The binder, an antibody Fv, covers a patch of acylphosphatase where a helix runs alongside the edge of a β-sheet. No binding has been measured: every structure and outcome here comes from a computational prediction.

Target sequence: MKRLSALVYGKVQGVFFRRNTELIALKLGLTGYVENLKDGSVKVVAEGEEDKLKDLLVWLHKGPENAIVERVSYDFLQATGEFKTFTKVWSKDAFWL

Starting design: VH: QVQLVQSGAEVKKPGSSVKVSCKASGGTYKSGLMSWVRQAPGQGLEWMGWIGLRRTVANYAQKFQGRVIITADESSNTAYMELNSLKSEDTAVYYCAKDVFSKPRVLDPLEGKMDQIWGQGTMVTVSS VL: DIVLTQTPLSLPVSLGDQASISCRSSQSEENEFGGTNLHWYLQKPGQSPKLLIYKVSNLASGVPDRFSGSGSGTDFTLKISRVEAEDLGVYFCSQELSGPIYTFGAGTKLELK

A model of the two together, with the target as the first chain:
């Protein structure tokens, strides 16, 4: 079990990026979260099988229909096992409601 | 025991294109990433780009953006790299490599697997 | 653009010697996730490259413990405690700071005196 940590840059907030990430992560059996950050990026932390994490990473480079993904910064790390499911995290600093 | 088997050597004229294939043998690679790397004679390694094998999203090194097209055919377990507008400087061995994002479980001898799998290389010679 | 500078370019040895190869990056290799994706490859004559060490110091599967990696920031070192004939070839460092973009050093040829 591994962890994928990613930051997605571009036109990625207000385009259902978090909702679609959640749906795909759940379908892949991944745990973790997705969060809008105040700089306009989307943060993704996912844990699970390495091949499933790679599938999520590839999707993050495209995003949902209305997104324009300009860059994905990411790394694979050791999993902590701390997550029970995959959730959208409420963001205190996000521009979108 | 997955092996990557590449297409054979090619001799090309400047201005033409080349398409190198990379087929998985002895297993599947329906998930993960396939990178393309080249090595000019007597020189080091140069990364060209990668493609996601399941979702087929490609990313290219800036140097090759606009000249390289990386594709994959899931049904045949084959990835392709096409390089257009060839120049003599493109003479190189071209490798495909499957990235394995393994955790640091380096002391598990029962798995005995490589973290990455490399093809045998394809020599492309560009000359007039 | 990140440049990796390897020294020496050629390292003549006798079998049983210690060997040390340096890789210096033009900028810090520590990414925003707290990781350092500096790797080492060996390419034996007539063969494709093979991963030896990933994330600075972790041995790849099947790599003997006479190999070690160290370093941080911009400076990284691969060491071989006792060189064996199977260790001869060209060593490359590589980096992928935060993503799929890879940069390679020019290589260090480990060869017999």
């Amino acid at each position: 079990m591994k962890r994928l940590s990613a930051l997605v840059y571009g036109k990625v907030q207000g385009v259902f990026f978090r909702r679609n990430t959640e749906l795909i992560a759940l379908k892949l059996g991944l745990t973790g979260y997705v969060e809008n950050l105040k700089d306009g990026s989307v943060k993704v932390v996912a844990e699970g099988e390495e091949d499933k994490l790679k599938d999520l990473l590839v999707w993050l480079h495209k995003g949902p229909e209305n997104a324009i993904v300009e860059r994905v910064s990411y790394d694979f790390l050791q999993a902590t096992g701390e997550f029970k499911t995959f959730t959208k995290v409420w963001s205190k600093d996000a521009f979108w409601l | 025991q997955v092996q990557l088997v590449q297409s054979g050597a090619e001799v090309k004229k400047p201005g033409s294109s080349v398409k190198v294939s990379c087929k998985a043998s002895g297993g599947t690679y329906k998930s993960g990433l396939m990178s393309w790397v080249r090595q000019a004679p007597g020189q080091g390694l140069e990364w060209m780009g990668w493609i996601g094998l399941r979702r087929t999203v490609a990313n290219y090194a800036q140097k090759f953006q606009g000249r390289v097209i990386i594709t994959a055919d899931e049904s045949s377990n084959t990835a392709y790299m096409e390089l257009n507008s060839l120049k003599s400087e493109d003479t190189a061995v071209y490798y495909c490599a499957k990235d394995v994002f393994s955790k640091p479980r380096v002391l598990d001898p029962l798995e005995g697997k490589m973290d990455q799998i490399w093809g045998q290389g394809t020599m492309v010679t560009v000359s007039s | 653009d990140i440049v990796l500078t390897q020294t020496p370019l050629s390292l003549p040895v006798s079998l049983g010697d210690q060997a040390s190869i340096s890789c210096r990056s033009s900028q810090s290799e520590e990414n925003e996730f707290g990781g350092t994706n500096l790797h080492w490859y060996l390419q034996k004559p007539g063969q494709s490259p093979k991963l030896l060490i990933y994330k600075v110091s972790n041995l790849a599967s099947g790599v003997p413990d006479r190999f070690s990696g160290s370093g941080s920031g911009t400076d990284f070192t691969l060491k071989i405690s006792r060189v064996e004939a199977e260790d001869l070839g060209v060593y490359f460092c590589s980096q992928e700071l935060s993503g799929p973009i890879y940069t390679f050093g020019a290589g260090t040829k480990l060869e017999l005196k």

Numbering is sequential along each chain. Binder residues are marked VH or VL, and unmarked residues are the target's. Initially, VH meets the helix at Asp51, Lys54, Asp55, Val58 and His61, while VL covers the strands at Ser5 to Leu7 and Ser73 to Asp75. Each candidate is built on and compared with the template, the best design so far.

Up, down or flat: predicted binding after VL F33M/S98Y/P100L?

Prediction: Down. In the template, VL Phe33 lies across both strands, while VL Ser98 and Pro100 pack against Ser73 and Tyr74. The candidate has no reliable pose, so the cause is uncertain, though flexible methionine may cover the sheet less well than a flat ring.

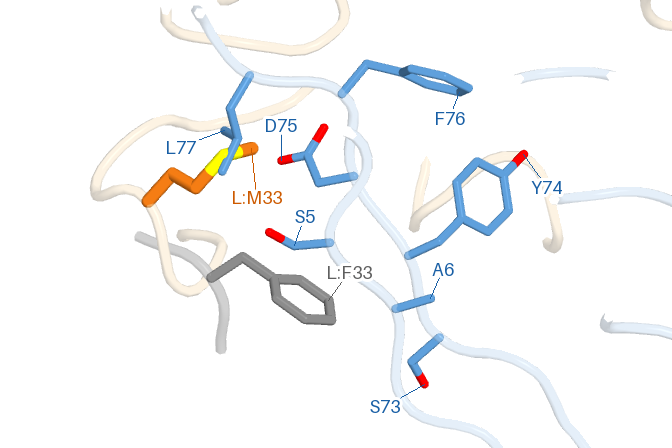
VL F33M laid onto the template's pose near Ser5, Ala6 and Tyr74, with the old side chain gray, the new one orange and target residues blue. These views use one predicted model apiece and draw its polar contacts as dashes; some don't hold up in repeat predictions, and the text doesn't count them.

Is the VH L33Y candidate expected to lose affinity?

Prediction: No, it gains affinity and becomes the template. In CDR-H1, leucine only grazes Leu57, Val58 and Tyr74, whereas tyrosine packs against Lys54 and Val58. The larger ring probably seats VH better on the helix: the VH Gly32 backbone now hydrogen-bonds to Asp55, VH Trp50 reaches Val58, and a like-charge contact between VH Lys98 and Lys54 disappears.

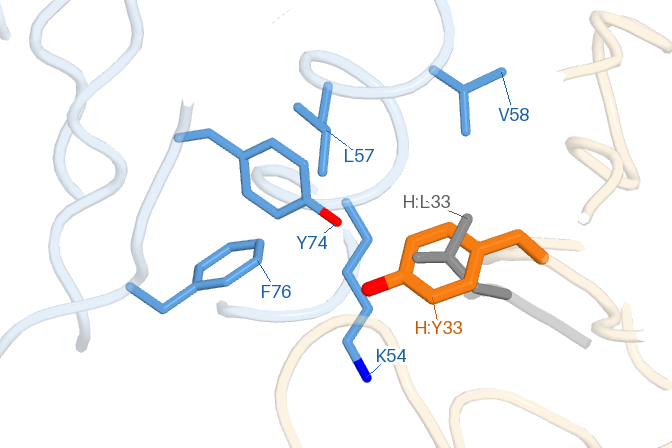
VH L33Y beside Lys54, Leu57 and Val58.

Hypothetically, would VH G32Y with VL F33M/G99N make binding worse or better?

Prediction: Much worse. The model cannot place this candidate with confidence. Larger residues at VH Gly32, bonded to Asp55, and VL Gly99, close to the strand edge, may crowd the interface, and the VL Phe33 ring is also gone.

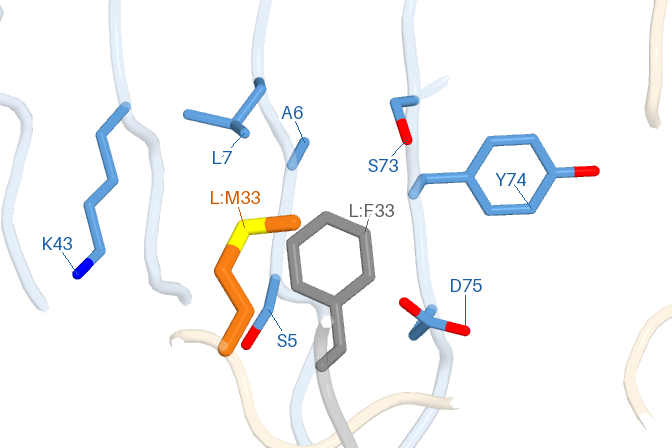
VL F33M near Ser5, Leu7 and Tyr74.

Does the modelled VH N59K candidate bind more tightly than the template?

Prediction: No, about as tightly. In CDR-H2, asparagine brushes His61 and the longer lysine packs against it. The added contact brings no clear benefit, so the template stays.

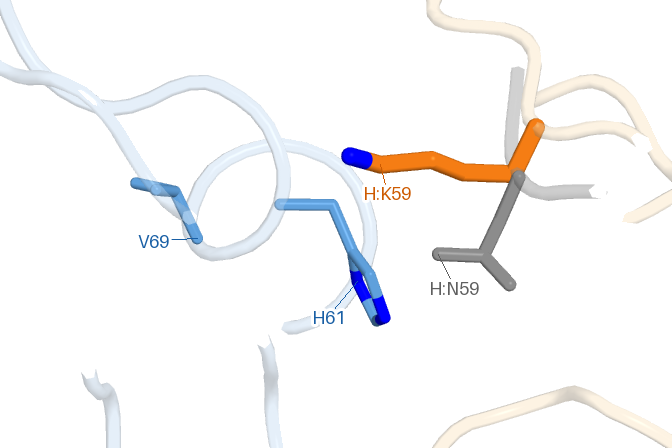
VH N59K near His61 and Val69.

Up, down or flat: predicted binding after VH P104G with VL F33Y/S98D?

Prediction: Sharply down. VH Pro104 has no steady contact and VL Ser98 only skims the strand, but VL Phe33 is closely packed. No dependable pose emerges. An added hydroxyl on that ring, a new charge or a looser CDR-H3 could each contribute.

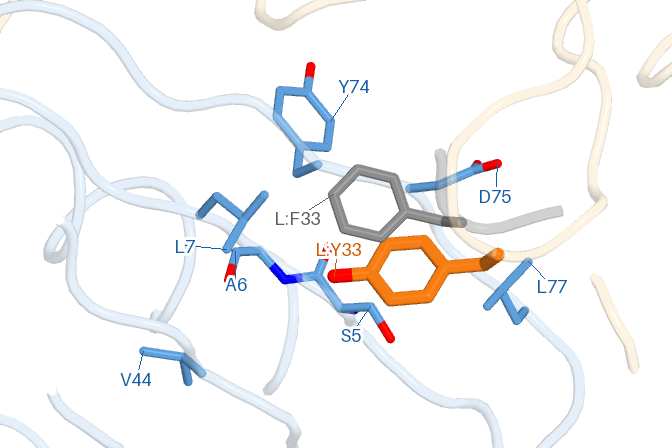
VL F33Y laid onto the template's pose near Ala6, Leu7 and Asp75.

Is the candidate with VH R54G/V57G and VL F33L expected to lose affinity?

Prediction: Yes, a great deal. Glycine can supply neither the VH Arg54 salt bridge to Asp55 nor the packing of VH Val57 on Val58, His61 and Lys62. With the VL ring also replaced, both chains give up contacts, and the pose is unresolved.

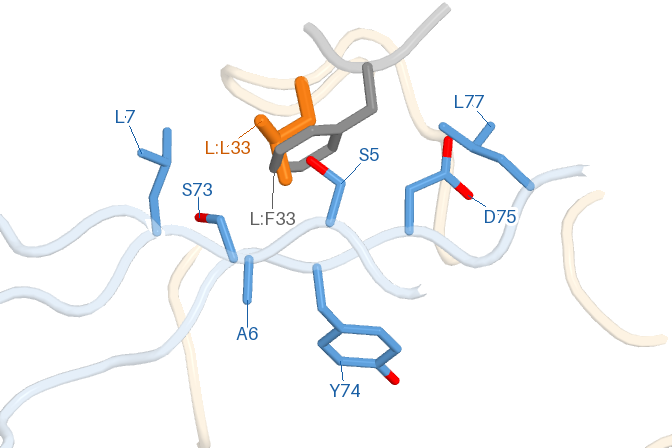
VL F33L near Ser5, Leu7 and Tyr74.

Hypothetically, would VH P104R/V106F with VL Y102W make binding worse or better?

Prediction: Neither, and the template stays. The two CDR-H3 positions lack steady target contact before and after. Tryptophan loses the hydrogen bond from VL Tyr102 to Tyr74, suggesting that this bond is dispensable.

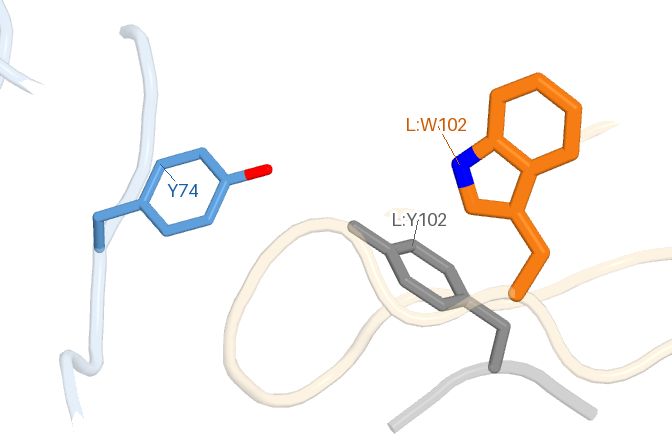
VL Y102W near Tyr74.

Does the modelled candidate with VH Y33Q/V57Q and VL N31R bind more tightly than the template?

Prediction: No, far less tightly. VH Tyr33 and Val57 both pack on Val58, and VL Asn31 hydrogen-bonds to Asp75. Polar glutamines plausibly suit the hydrophobic Val58 poorly, but there is no trustworthy pose to confirm it.

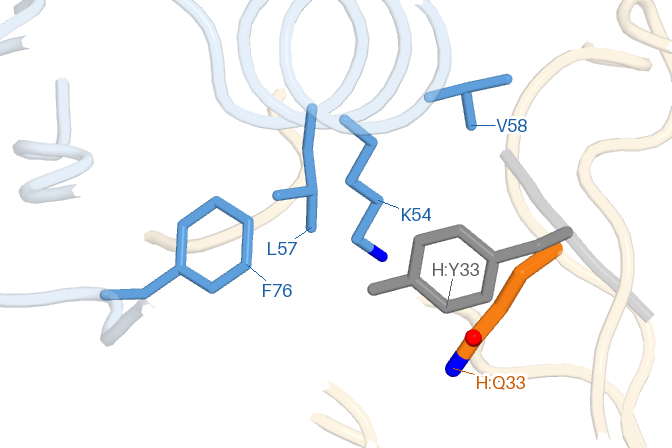
VH Y33Q laid onto the template's pose near Lys54 and Val58.

Up, down or flat: predicted binding after VH G32I/V57T/D99G?

Prediction: Far down. These substitutions add bulk where VH Gly32 bonds to Asp55, put a hydroxyl into the packing around Val58, and remove the VH Asp99 salt bridge to Lys54. The pose is uncertain, and their effects cannot be separated.

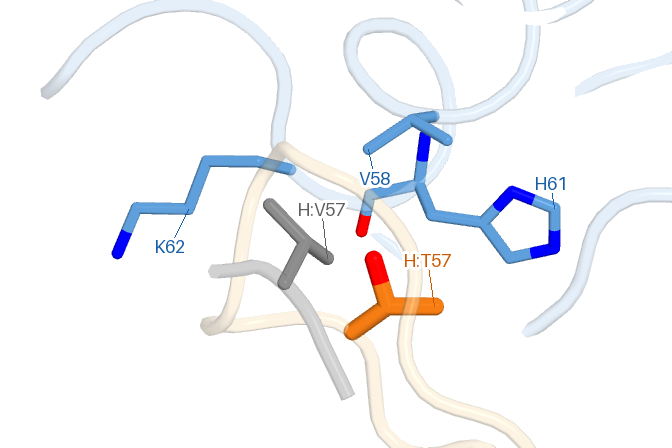
VH V57T laid onto the template's pose near Val58, His61 and Lys62.

Is the candidate with VH W50V/D99E and VL Y102I expected to lose affinity?

Prediction: Yes, heavily, and no convincing pose remains. Valine is probably too small to span Val58 and His61 as VH Trp50 does. Glutamate keeps the charge that pairs with Lys54 but lengthens its reach, and isoleucine cannot hydrogen-bond to Tyr74.

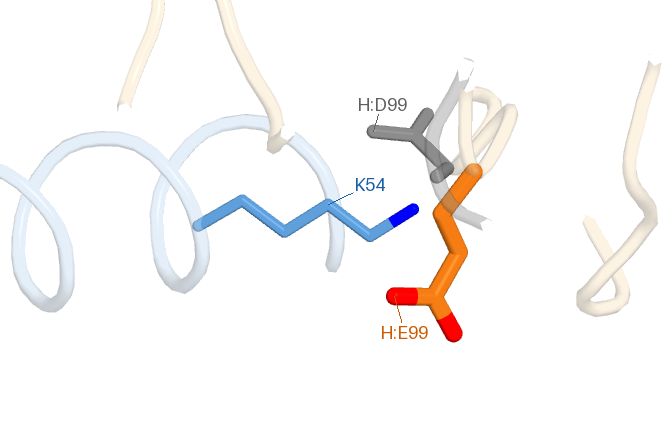
VH D99E laid onto the template's pose beside Lys54.

Hypothetically, would VH R55Q with VL N37H/S98R make binding worse or better?

Prediction: Better, giving a new template with a shifted pose. VH Gln55 keeps arginine's packing on Trp59 and adds a hydrogen bond to the Asp55 backbone. VL His37 keeps asparagine's bond to Asp75, while also packing on Tyr74 and bonding to its backbone. VL Arg98 packs against Arg71 despite their like charges. The added hydrogen bonds may explain the gain, though no substitution is tested alone.

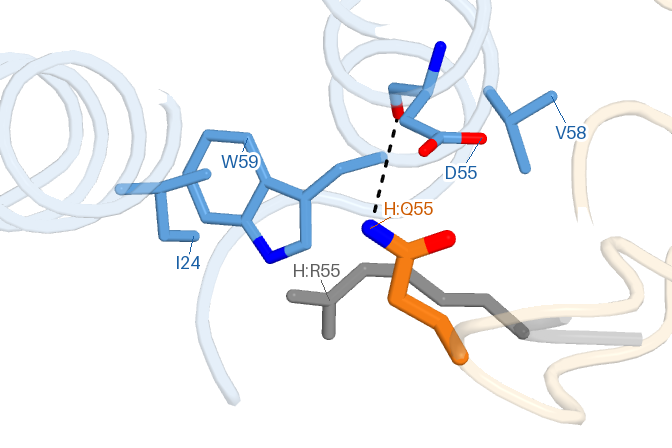
VH R55Q beside Asp55, Val58 and Trp59.

Does the modelled VH W50S/R54W/L107E candidate bind more tightly than the template?

Prediction: No, much less tightly. VH Ser50 loses tryptophan's contacts with Val58 and His61. VH Trp54 packs on Ile24, Lys27, Leu28 and Asp55 but forfeits the Asp55 salt bridge, and VH position 107 still makes no steady contact. The new packing apparently cannot repay the losses.

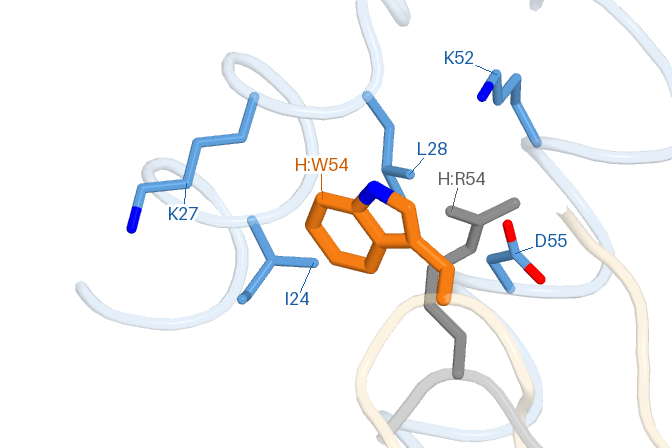
VH R54W among Ile24, Lys27, Leu28 and Asp55.

Up, down or flat: predicted binding after VH F101Q/K113H with VL L97T?

Prediction: Up, and all three are carried forward. In CDR-H3, VH Phe101 packs on Glu50, whereas glutamine hydrogen-bonds to it, plausibly a better match for a carboxylate. VH Ser31 also gains a bond to Asp51. VH position 113 has no steady contact either way, and VL position 97 still only grazes the strand.

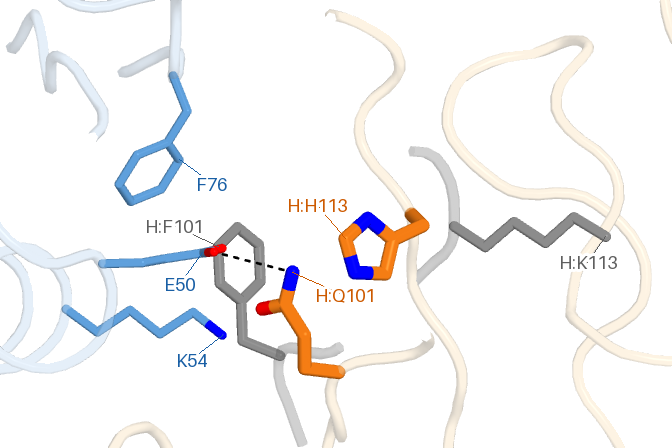
VH F101Q/K113H with Glu50, Lys54 and Phe76.

Is the VH V100P/S102G/G112T candidate expected to lose affinity?

Prediction: No, it gains affinity and replaces the template. None of the three original CDR-H3 residues contacts the target steadily. The VH Pro100 backbone now hydrogen-bonds to Lys54, and VH Asp99 regains its salt bridge there, although VH Gln101 loses its bond to Glu50. A reshaped loop may be responsible, since the other two new residues make no steady contact.

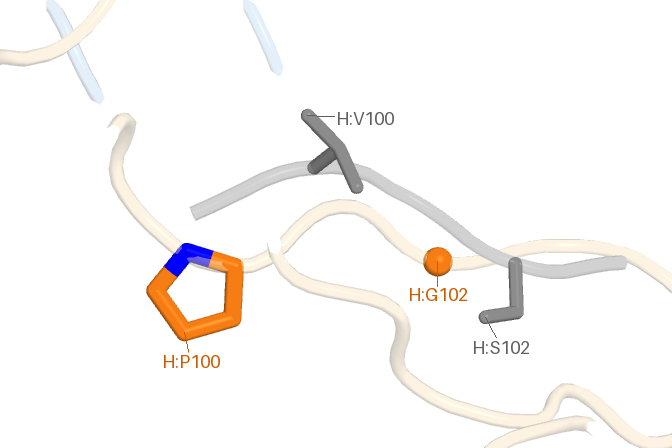
VH V100P/S102G, with no target residue near enough to draw.

Hypothetically, would VH K30Y/M34F/P109V make binding worse or better?

Prediction: Neither, so the template is kept. VH Lys30 loses a faint contact with Asp55, and none of the new residues holds the target. Neighboring VH Tyr29 picks up contacts with Asp51, Lys52 and Asp55, without evident benefit.

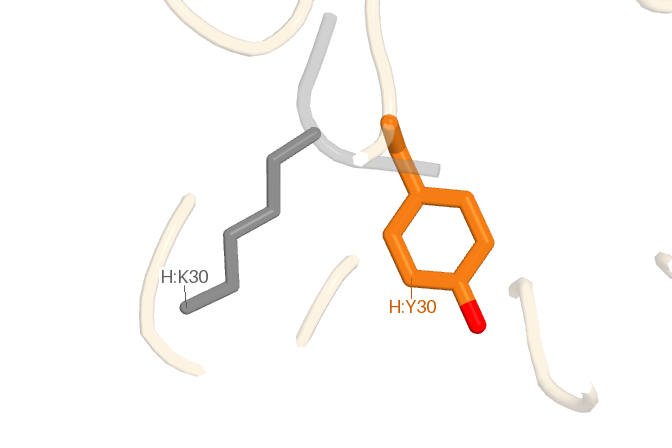
VH K30Y, with no target residue near enough to draw.

Does the modelled candidate with VH Y33L/T56G and VL E29M bind more tightly than the template?

Prediction: No, less tightly. VH Leu33 still packs on Val58, but VH Gly32 loses its bond to Asp55 and VH Trp50 loses Val58. The other two positions have no steady contact before or after, which casts suspicion on the leucine.

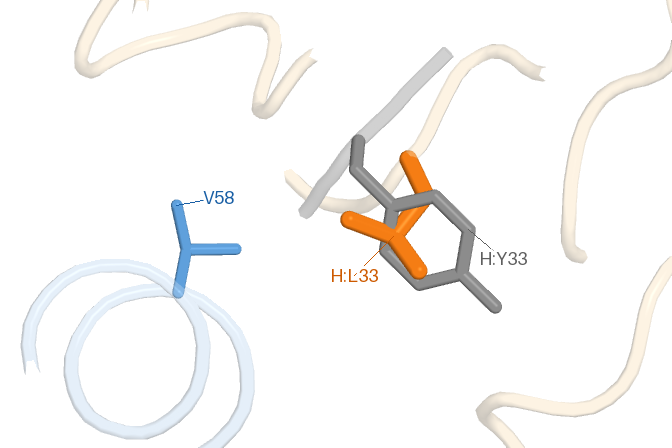
VH Y33L beside Val58.

Up, down or flat: predicted binding after VH G52S with VL R98M/G99A?

Prediction: Steeply down. VL Met98 keeps the packing on Arg71 without the repulsion, while VH Ser52 and VL Ala99 add packing on Val58 and His61, respectively. Yet the pose shifts, and CDR-H1 loses its bonds to Asp51 and Asp55. The glycines may be needed for a close fit.

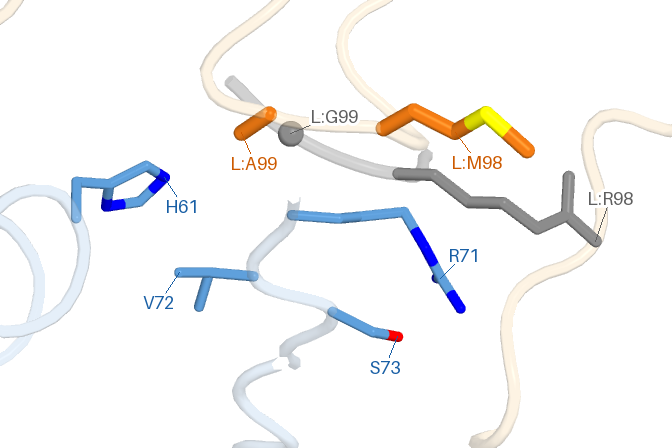
VL R98M/G99A near His61, Arg71 and Val72.

Is the VH Y33L candidate expected to lose affinity?

Prediction: Yes. Leucine retains the Val58 contact, but the backbone bonds from VH Gly32 to Asp55 and VH Pro100 to Lys54 vanish, as does VH Trp50 packing on Val58. With the substitution isolated, tyrosine appears to matter by holding its neighbors in place.

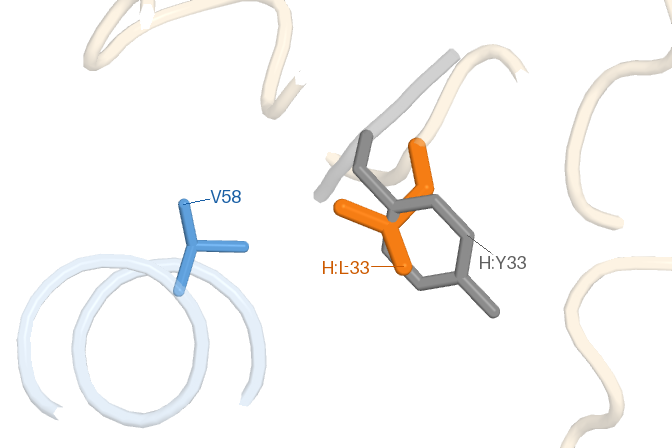
VH Y33L next to Val58.

The best design carries VH L33Y/R55Q/V100P/F101Q/S102G/G112T/K113H and VL N37H/L97T/S98R. It is predicted to bind far better than the starting design, with moderate confidence in the modelled interface.

Final design: VH: QVQLVQSGAEVKKPGSSVKVSCKASGGTYKSGYMSWVRQAPGQGLEWMGWIGLRQTVANYAQKFQGRVIITADESSNTAYMELNSLKSEDTAVYYCAKDPQGKPRVLDPLETHMDQIWGQGTMVTVSS VL: DIVLTQTPLSLPVSLGDQASISCRSSQSEENEFGGTHLHWYLQKPGQSPKLLIYKVSNLASGVPDRFSGSGSGTDFTLKISRVEAEDLGVYFCSQETRGPIYTFGAGTKLELK

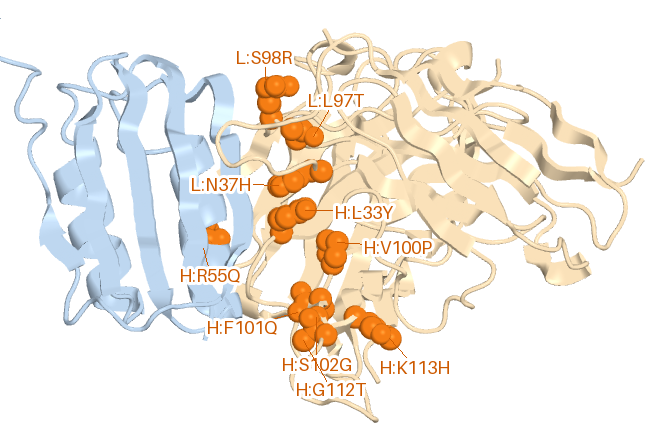
The final complex, with the target pale blue, the binder pale orange and side chains that differ from the start as orange spheres.

On the helix, the predictions favor aromatic and hydrophobic cover for Val58 and His61, supplied by VH Tyr33, Trp50 and Val57. Tyrosine over leucine at VH position 33 is the best-supported choice, tested alone in both directions. The charged residues nearby suit complementary partners: VH Asp99 and the Pro100 backbone for Lys54, and VH Arg54, Gln55 and the Gly32 backbone for Asp55.

On the sheet, they favor the flat ring of VL Phe33 across both strands, hydrogen bonds to the exposed backbone of Val72 and Tyr74 from VL Gly99, Asn31 and His37, and a positive partner for Asp75 in VL Lys55.

They disfavor replacing VL Phe33, shrinking VH Trp50 or Val57, removing the salt bridges, and enlarging the interface glycines, although these warnings all come from combined substitutions. Extra contacts are a poor trade when they displace the existing hold on the helix.